The starting design is a 64-residue, three-helix minibinder set against a RusA family crossover junction endodeoxyribonuclease from Deinococcus. Every structure and change in binding described here is predicted, not measured.

Target: MTPTELHEYMQRFPHLFPQRRPVPAAGGAGVSGVPGPLSAPSPAALQLTLPYPPSVNRIWRAVVVRVAGEARARVLLSQAGRRYRAKVLAIVADLGGPSLPAGARLAVHLHACPPDRRKRDLSNIPKALEDALTHAQVWADDSLIDDLRVTRGPVLRGGCVLVTITPLEASHL

Starting binder: QLSKEEKRLRAIIYNQYYQRVAGSPKERLEAVRRQLKLIMGDDPEADKFFDEFARQVLAQAAAQ

A model of the two together, with the target as the first chain:
Amino acid sequence: MTPTELHEYMQRFPHLFPQRRPVPAAGGAGVSGVPGPLSAPSPAALQLTLPYPPSVNRIWRAVVVRVAGEARARVLLSQAGRRYRAKVLAIVADLGGPSLPAGARLAVHLHACPPDRRKRDLSNIPKALEDALTHAQVWADDSLIDDLRVTRGPVLRGGCVLVTITPLEASHL
Amino acid sequence: QLSKEEKRLRAIIYNQYYQRVAGSPKERLEAVRRQLKLIMGDDPEADKFFDEFARQVLAQAAAQ
């Protein structure tokens, strides 16, 4: 990626790449490959970085259960799905258990940075993250999401998903 | 080797967590390193880049 392409990428996602603001300091501006300390995020928005989820065919398993002697199909979390959920819970707990206001309608942006160049569908990302964030009580229920944006980021070793959650105004509908 | 793009993204993510963790700069950096290993796993090249980030944060804190 060229410097111009990197700049254009960052301009497409300004909430992920905060603008360097002038620092009221006596010294000159620091120039480095590492941005300086950021100002506090907007009090209304919550930003998290979460692990890239396992593939959708590894998260959910169809099983057969018997109800009153009758076989029925059920969809359950696999072991990989349970491990992902537990990892997200631990990450949220380490951050102090942040949550959105109860009953707030939500705009959610999932910026998925895959771990490698293998083919991956963006549509496979939301279910695992929404389940895990509901379980971690970041929001009361994923039905509160009125605006869902999913975008592909560049490859990042280990992978991650950059999550931004913004409460919507009460009159947005 | 980490690309310039990956380094830029990692620095943003590192800062995101650093702003949310309480404590001295050194304590906060140790917590951020631990959190990022949970998220993205172990990677020696990422650890080297985190050390560069940490040196700059500590240098800035010492200058203030």

The binder's first helix does most of the touching. Its L9, I12 and I13 rest on a hydrophobic patch made of target F17, P154, L156 and L162, while I39, on the second helix, sits among target T49, L50, P51 and I91. Target R157, in a loop, is held from several sides: binder E6 and R10 hydrogen-bond to its backbone, and D43 forms a salt bridge with it.

The first candidate is L9H/N15S, both in the first helix. L9 touches target F17, P154 and L156, while N15 has no steady partner. Our calculations indicate that the pair disfavors complex formation. The histidine hydrogen-bonds to target Y9 and H111 but loses F17, and the binder shifts. A polar ring may be a poor trade for leucine on this greasy patch, though N15S could contribute.

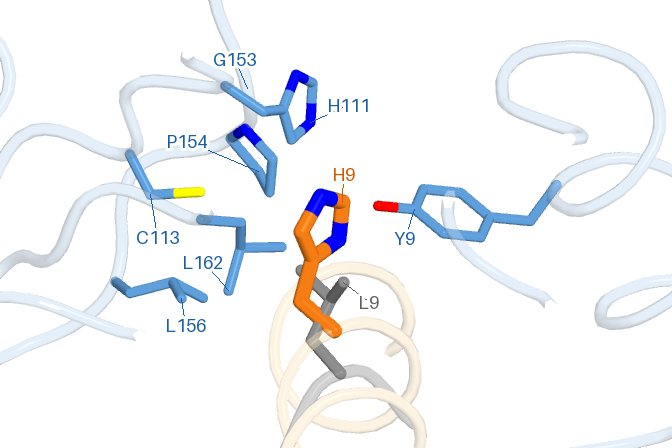
L9H near target Y9, H111, P154 and L156, with the old side chain gray, the new one orange and target residues blue. These views use one predicted model apiece and draw its polar contacts as dashes; a bond that most other predictions lack is treated as absent in the text.

Next comes E5M, early in the first helix, where glutamate lies against target M1 and L6. Predicted binding strength seems higher than for the starting design. Methionine keeps both contacts and adds target Y9 and P154, probably because a flexible, uncharged chain suits these largely nonpolar neighbors. The E5M design becomes the running best.

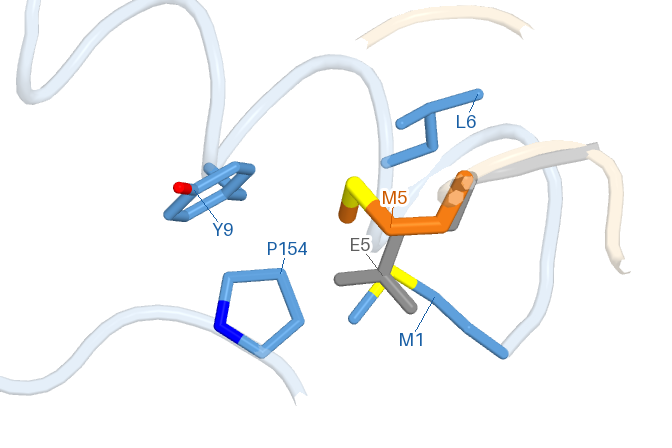
E5M among target M1, L6, Y9 and P154.

Q19R changes a glutamine late in the first helix that only grazes target P35. The mutation is predicted to weaken binding sharply. The binder can no longer be placed reliably, and so slight an original contact does not explain why.

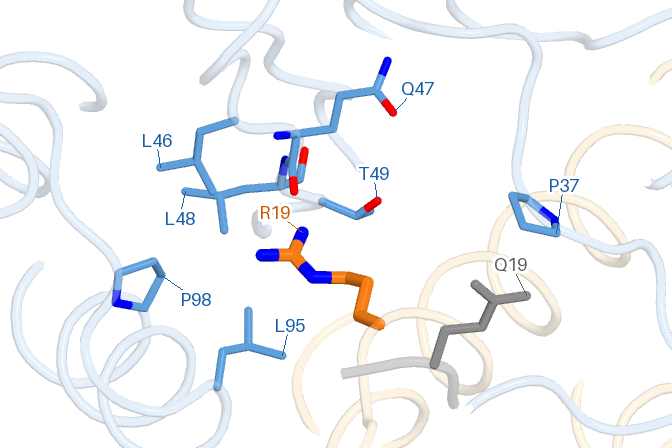
Q19R laid onto the earlier pose, near target L46, Q47, L95 and P98.

D43R/Q60M replaces the loop aspartate that pairs with target R157, plus a third-helix glutamine with no lasting contact. Our calculations indicate that this disfavors complex formation. The binder sits differently, with R43 unpartnered and M60 against target H7. Putting a positive charge in place of the acid beside target R157 is a plausible cause.

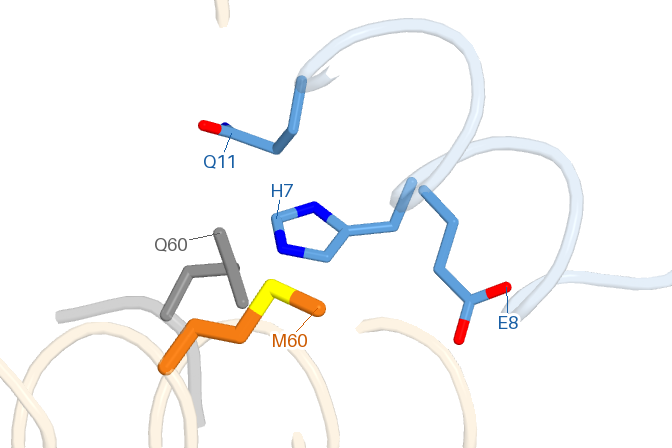
Q60M near target H7, E8 and Q11, with the old binder laid onto the new pose.

Q19S/D43W revisits the glutamine that brushes target P35 and the aspartate that bridges to target R157. Modelled binding strength seems far lower than for the running best. In a different pose, S19 has no regular contact and W43 leans on target R157. Tryptophan can stack with arginine but cannot balance its charge, so the missing salt bridge is again a suspect.

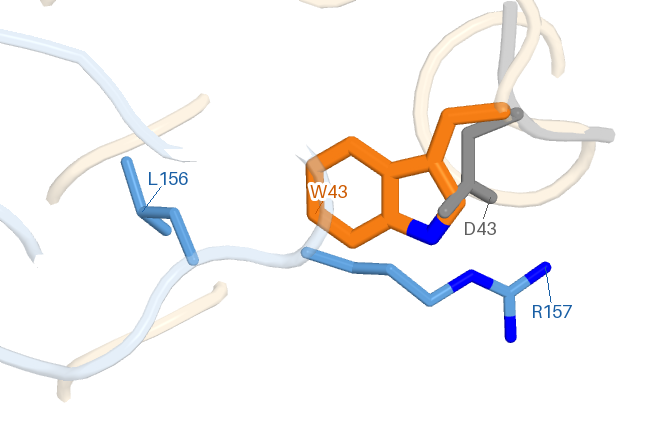
D43W beside target L156 and R157, with the old binder laid onto the new pose.

E45N/Q60M alters the third helix, where E45 touches target R157 in the running best and Q60 is free. The pair is expected to weaken binding greatly. The binder adopts another pose, N45 lets go of the target, and M60 meets target P3. This candidate alone cannot say which mutation matters.

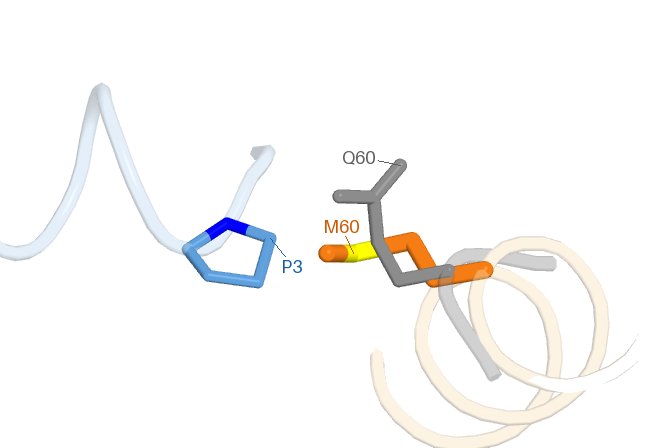
Q60M beside target P3, with the old binder laid onto the new pose.

E45N now appears by itself, changing only that neighbor of target R157. Our calculations indicate that it strongly disfavors complex formation. No dependable pose emerges, so this mutation does harm without Q60M. Asparagine may fit poorly beside target R157, but there are no new contacts to confirm it.

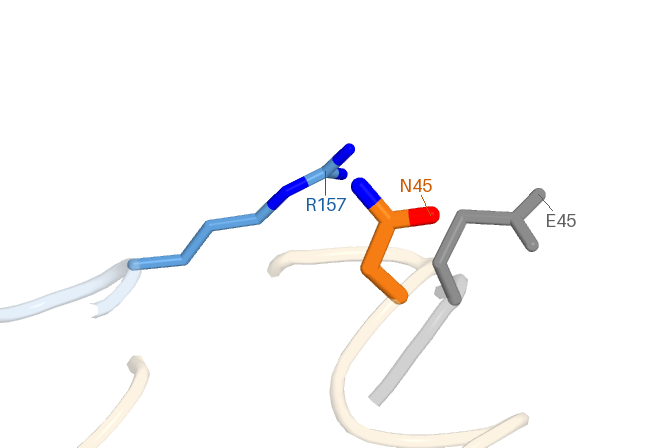
E45N laid onto the earlier pose, beside target R157.

I12R/N15R puts two arginines into the first helix, where I12 touches target F17 and N15 is unengaged. Computed binding strength seems higher than for the running best. R12 lies along target L16 and hydrogen-bonds to its backbone, while R15 finds no steady partner. Binder R8 also reaches target F17, and Q16 bonds to the backbone of target Q47, although Q35 loses its bond to target I91. R12 looks the likelier contributor, offering a long stem for packing and a polar tip, but it is not tested alone. Both mutations carry forward with E5M.

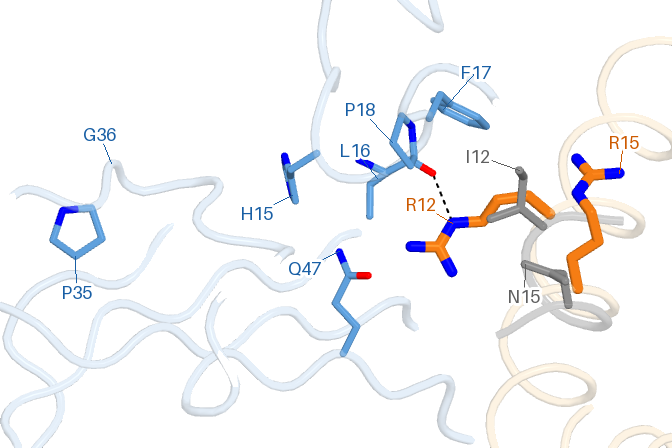
I12R/N15R with target L16, F17, P35 and Q47.

K4P swaps a lysine at the start of the first helix that skims target P3. It is predicted to leave binding about unchanged. The proline touches target M1 and is probably tolerated because a helix's first turn does not need its backbone amide hydrogen. The running best keeps K4.

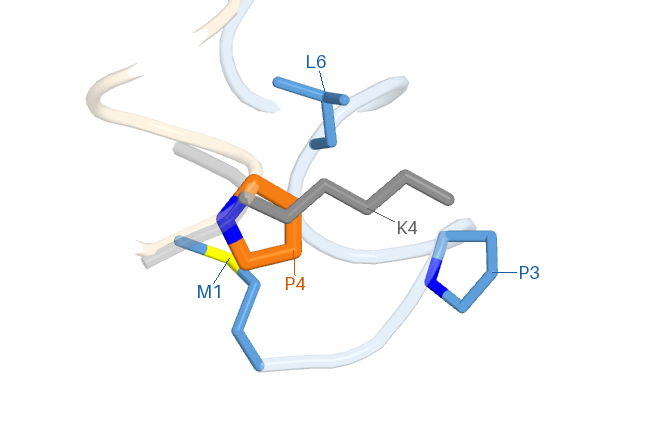
K4P near target M1, P3 and L6.

In R20W/L38E, the first-helix arginine has by now only glancing contact with target L46, L95 and P98, while the second-helix leucine rests on target K87 and I91. Our calculations indicate that the pair heavily disfavors complex formation. The binder has no trustworthy placement. A charge against target I91 or a bulky tryptophan could be responsible, but both ideas are guesses.

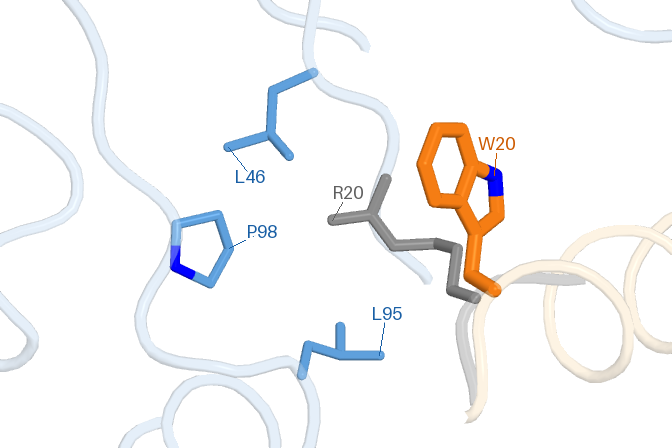
R20W laid onto the earlier pose, near target L46, L95 and P98.

I39L/E45S changes the isoleucine lying against target T49, L50 and I91, and the glutamate beside target R157. Predicted binding strength seems roughly level with the running best. In a shifted pose, L39 touches target L50 and P51, and S45 hydrogen-bonds to target R157. Binder R12 gains contacts, while M5 trades target Y9 and P154 for T2. Gains and losses may cancel, and position 45 apparently can do without a charge if it still engages the arginine. Neither mutation is kept.

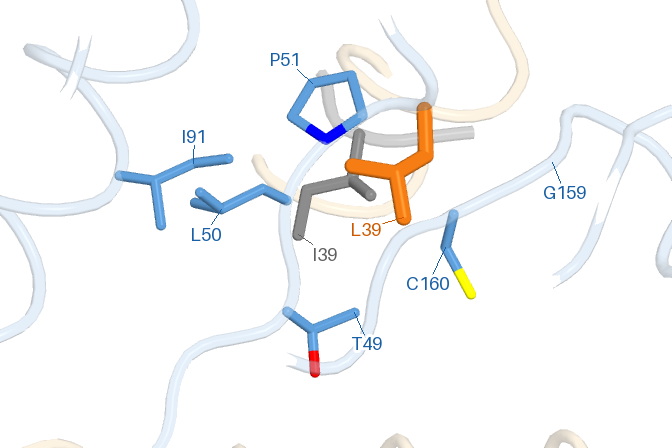
I39L among target T49, L50, P51 and I91.

Y17Q/R20Q reworks the far end of the first helix. Y17 bonds to the backbone of target T49 and touches L95, while R20 skirts target L46, L95 and P98. The pair is predicted to strengthen binding. Q17 only brushes target T49, but Q20 hydrogen-bonds to the backbone of target Q47, a bond that binder Q16 gives up. At target D94, a salt bridge from binder R34 replaces a hydrogen bond from Q35. The smaller side chains may let this edge settle into better polar pairings. Both join the running best.

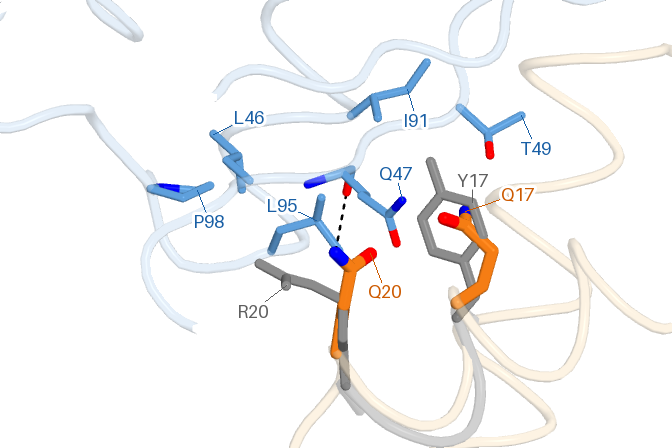
Y17Q/R20Q near target Q47, T49, I91 and L95.

R12I/I13R exchanges two neighbors. R12 bonds to the backbone of target L16 and touches L16, F17 and L162, while I13 sits on target T49 and L162. Our calculations indicate that the exchange strongly disfavors complex formation. I12 meets target M10 and F17 without the hydrogen bond, R13 retains only target L162, and the binder shifts. Since isoleucine served at position 12 in earlier designs, a charge at the hydrophobic position 13 is the likelier problem.

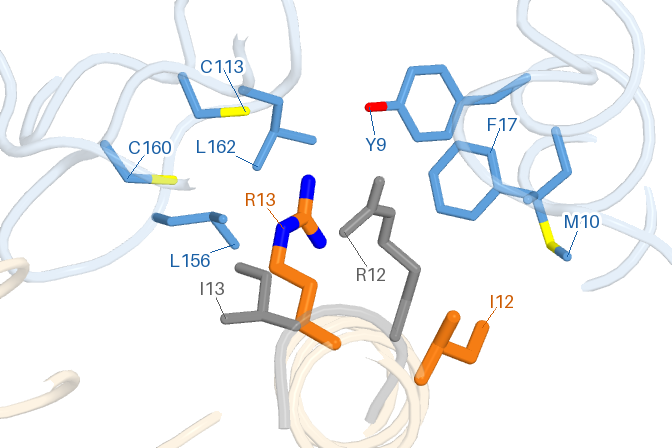
R12I/I13R with target M10, F17, L156 and L162.

L9K/R12K replaces the leucine on target F17, P154 and L156 and the arginine bonded to target L16. Modelled binding strength seems far lower than for the running best. The pose moves, K9 loses target F17, K12 has no lasting contact, and binder M5 leaves target M1 and L6. As with histidine, a polar residue at position 9 appears to suit the patch poorly, and lysine may be unable to mimic arginine's broad bonding tip.

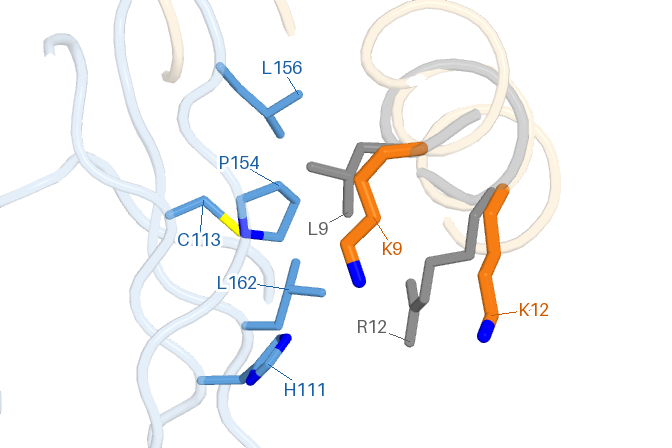
L9K/R12K near target P154, L156 and L162, with the old binder laid onto the new pose.

M5G/R12E changes the methionine among target M1, L6, Y9 and P154, along with the same arginine at target L16. The pair is expected to weaken binding. Glycine holds none of methionine's contacts, and E12 touches target F17 without bonding to L16. Lost packing, the lost hydrogen bond and glycine's tendency to loosen helices could all contribute.

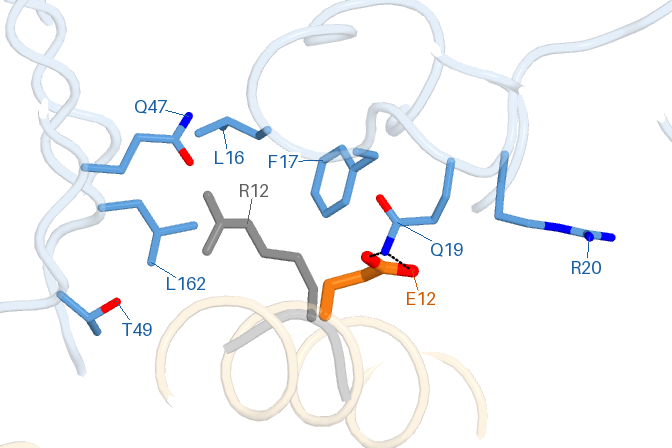
R12E near target L16, F17 and L162.

E6G/Q35D replaces a first-helix glutamate that lies against target L156 and R157 and bonds to the latter's backbone, plus a second-helix glutamine just within reach of target D94 and L95. Our calculations indicate that this greatly disfavors complex formation. No reliable pose is found. Losing a grip on the target loop is one possible reason, and placing an acid near target D94 is another.

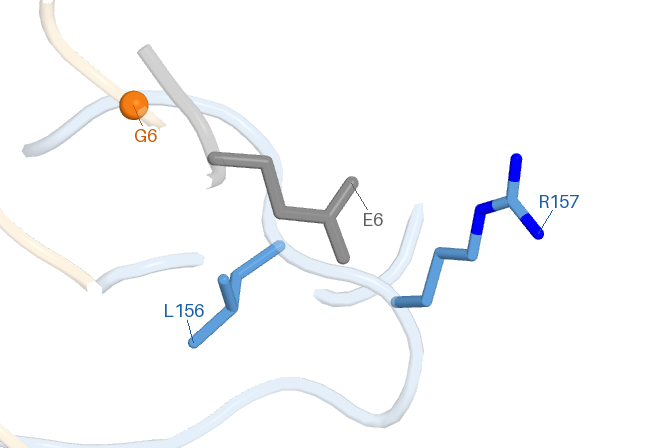
E6G laid onto the earlier pose, beside target L156 and R157.

The best design overall is E5M/I12R/N15R/Y17Q/R20Q. It is predicted to bind far better than the start, with a confidently modelled interface.

Final binder: QLSKMEKRLRARIYRQQYQQVAGSPKERLEAVRRQLKLIMGDDPEADKFFDEFARQVLAQAAAQ

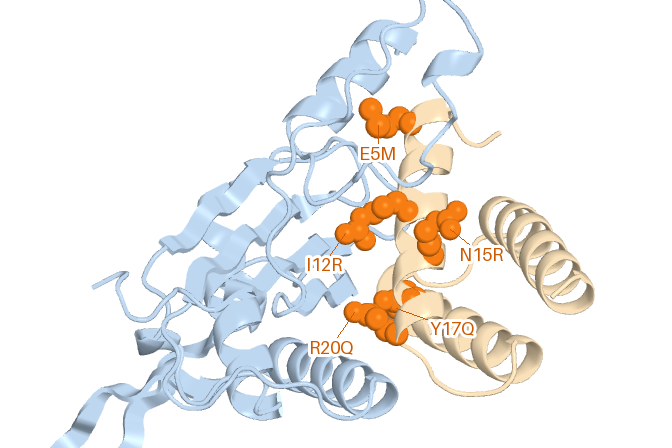
The final complex, with the target pale blue, the binder pale orange and side chains that differ from the start as orange spheres.

The predictions favor a binder whose first helix presents nonpolar side chains to the target's hydrophobic surface: methionine at 5 for target M1, L6, Y9 and P154, leucine at 9 for target F17, P154 and L156, and isoleucine at 13 for target L162. On the second helix, L38 and an aliphatic residue at 39 cover the area around target L50, P51 and I91. At the edges, they favor side chains that reach the target's backbone, with arginine at 12 for target L16 and glutamine at 20 for target Q47, though each arrives with a companion mutation.

They also favor keeping target R157 surrounded by binder E6, R10 and D43, with glutamate or perhaps serine at 45. The clearest things to avoid are arginine at 19 and asparagine at 45, each harmful alone. Paired mutations further caution against polar or charged residues at 9, 13 and 38, glycine at 5 or 6, and giving up the acid at 43.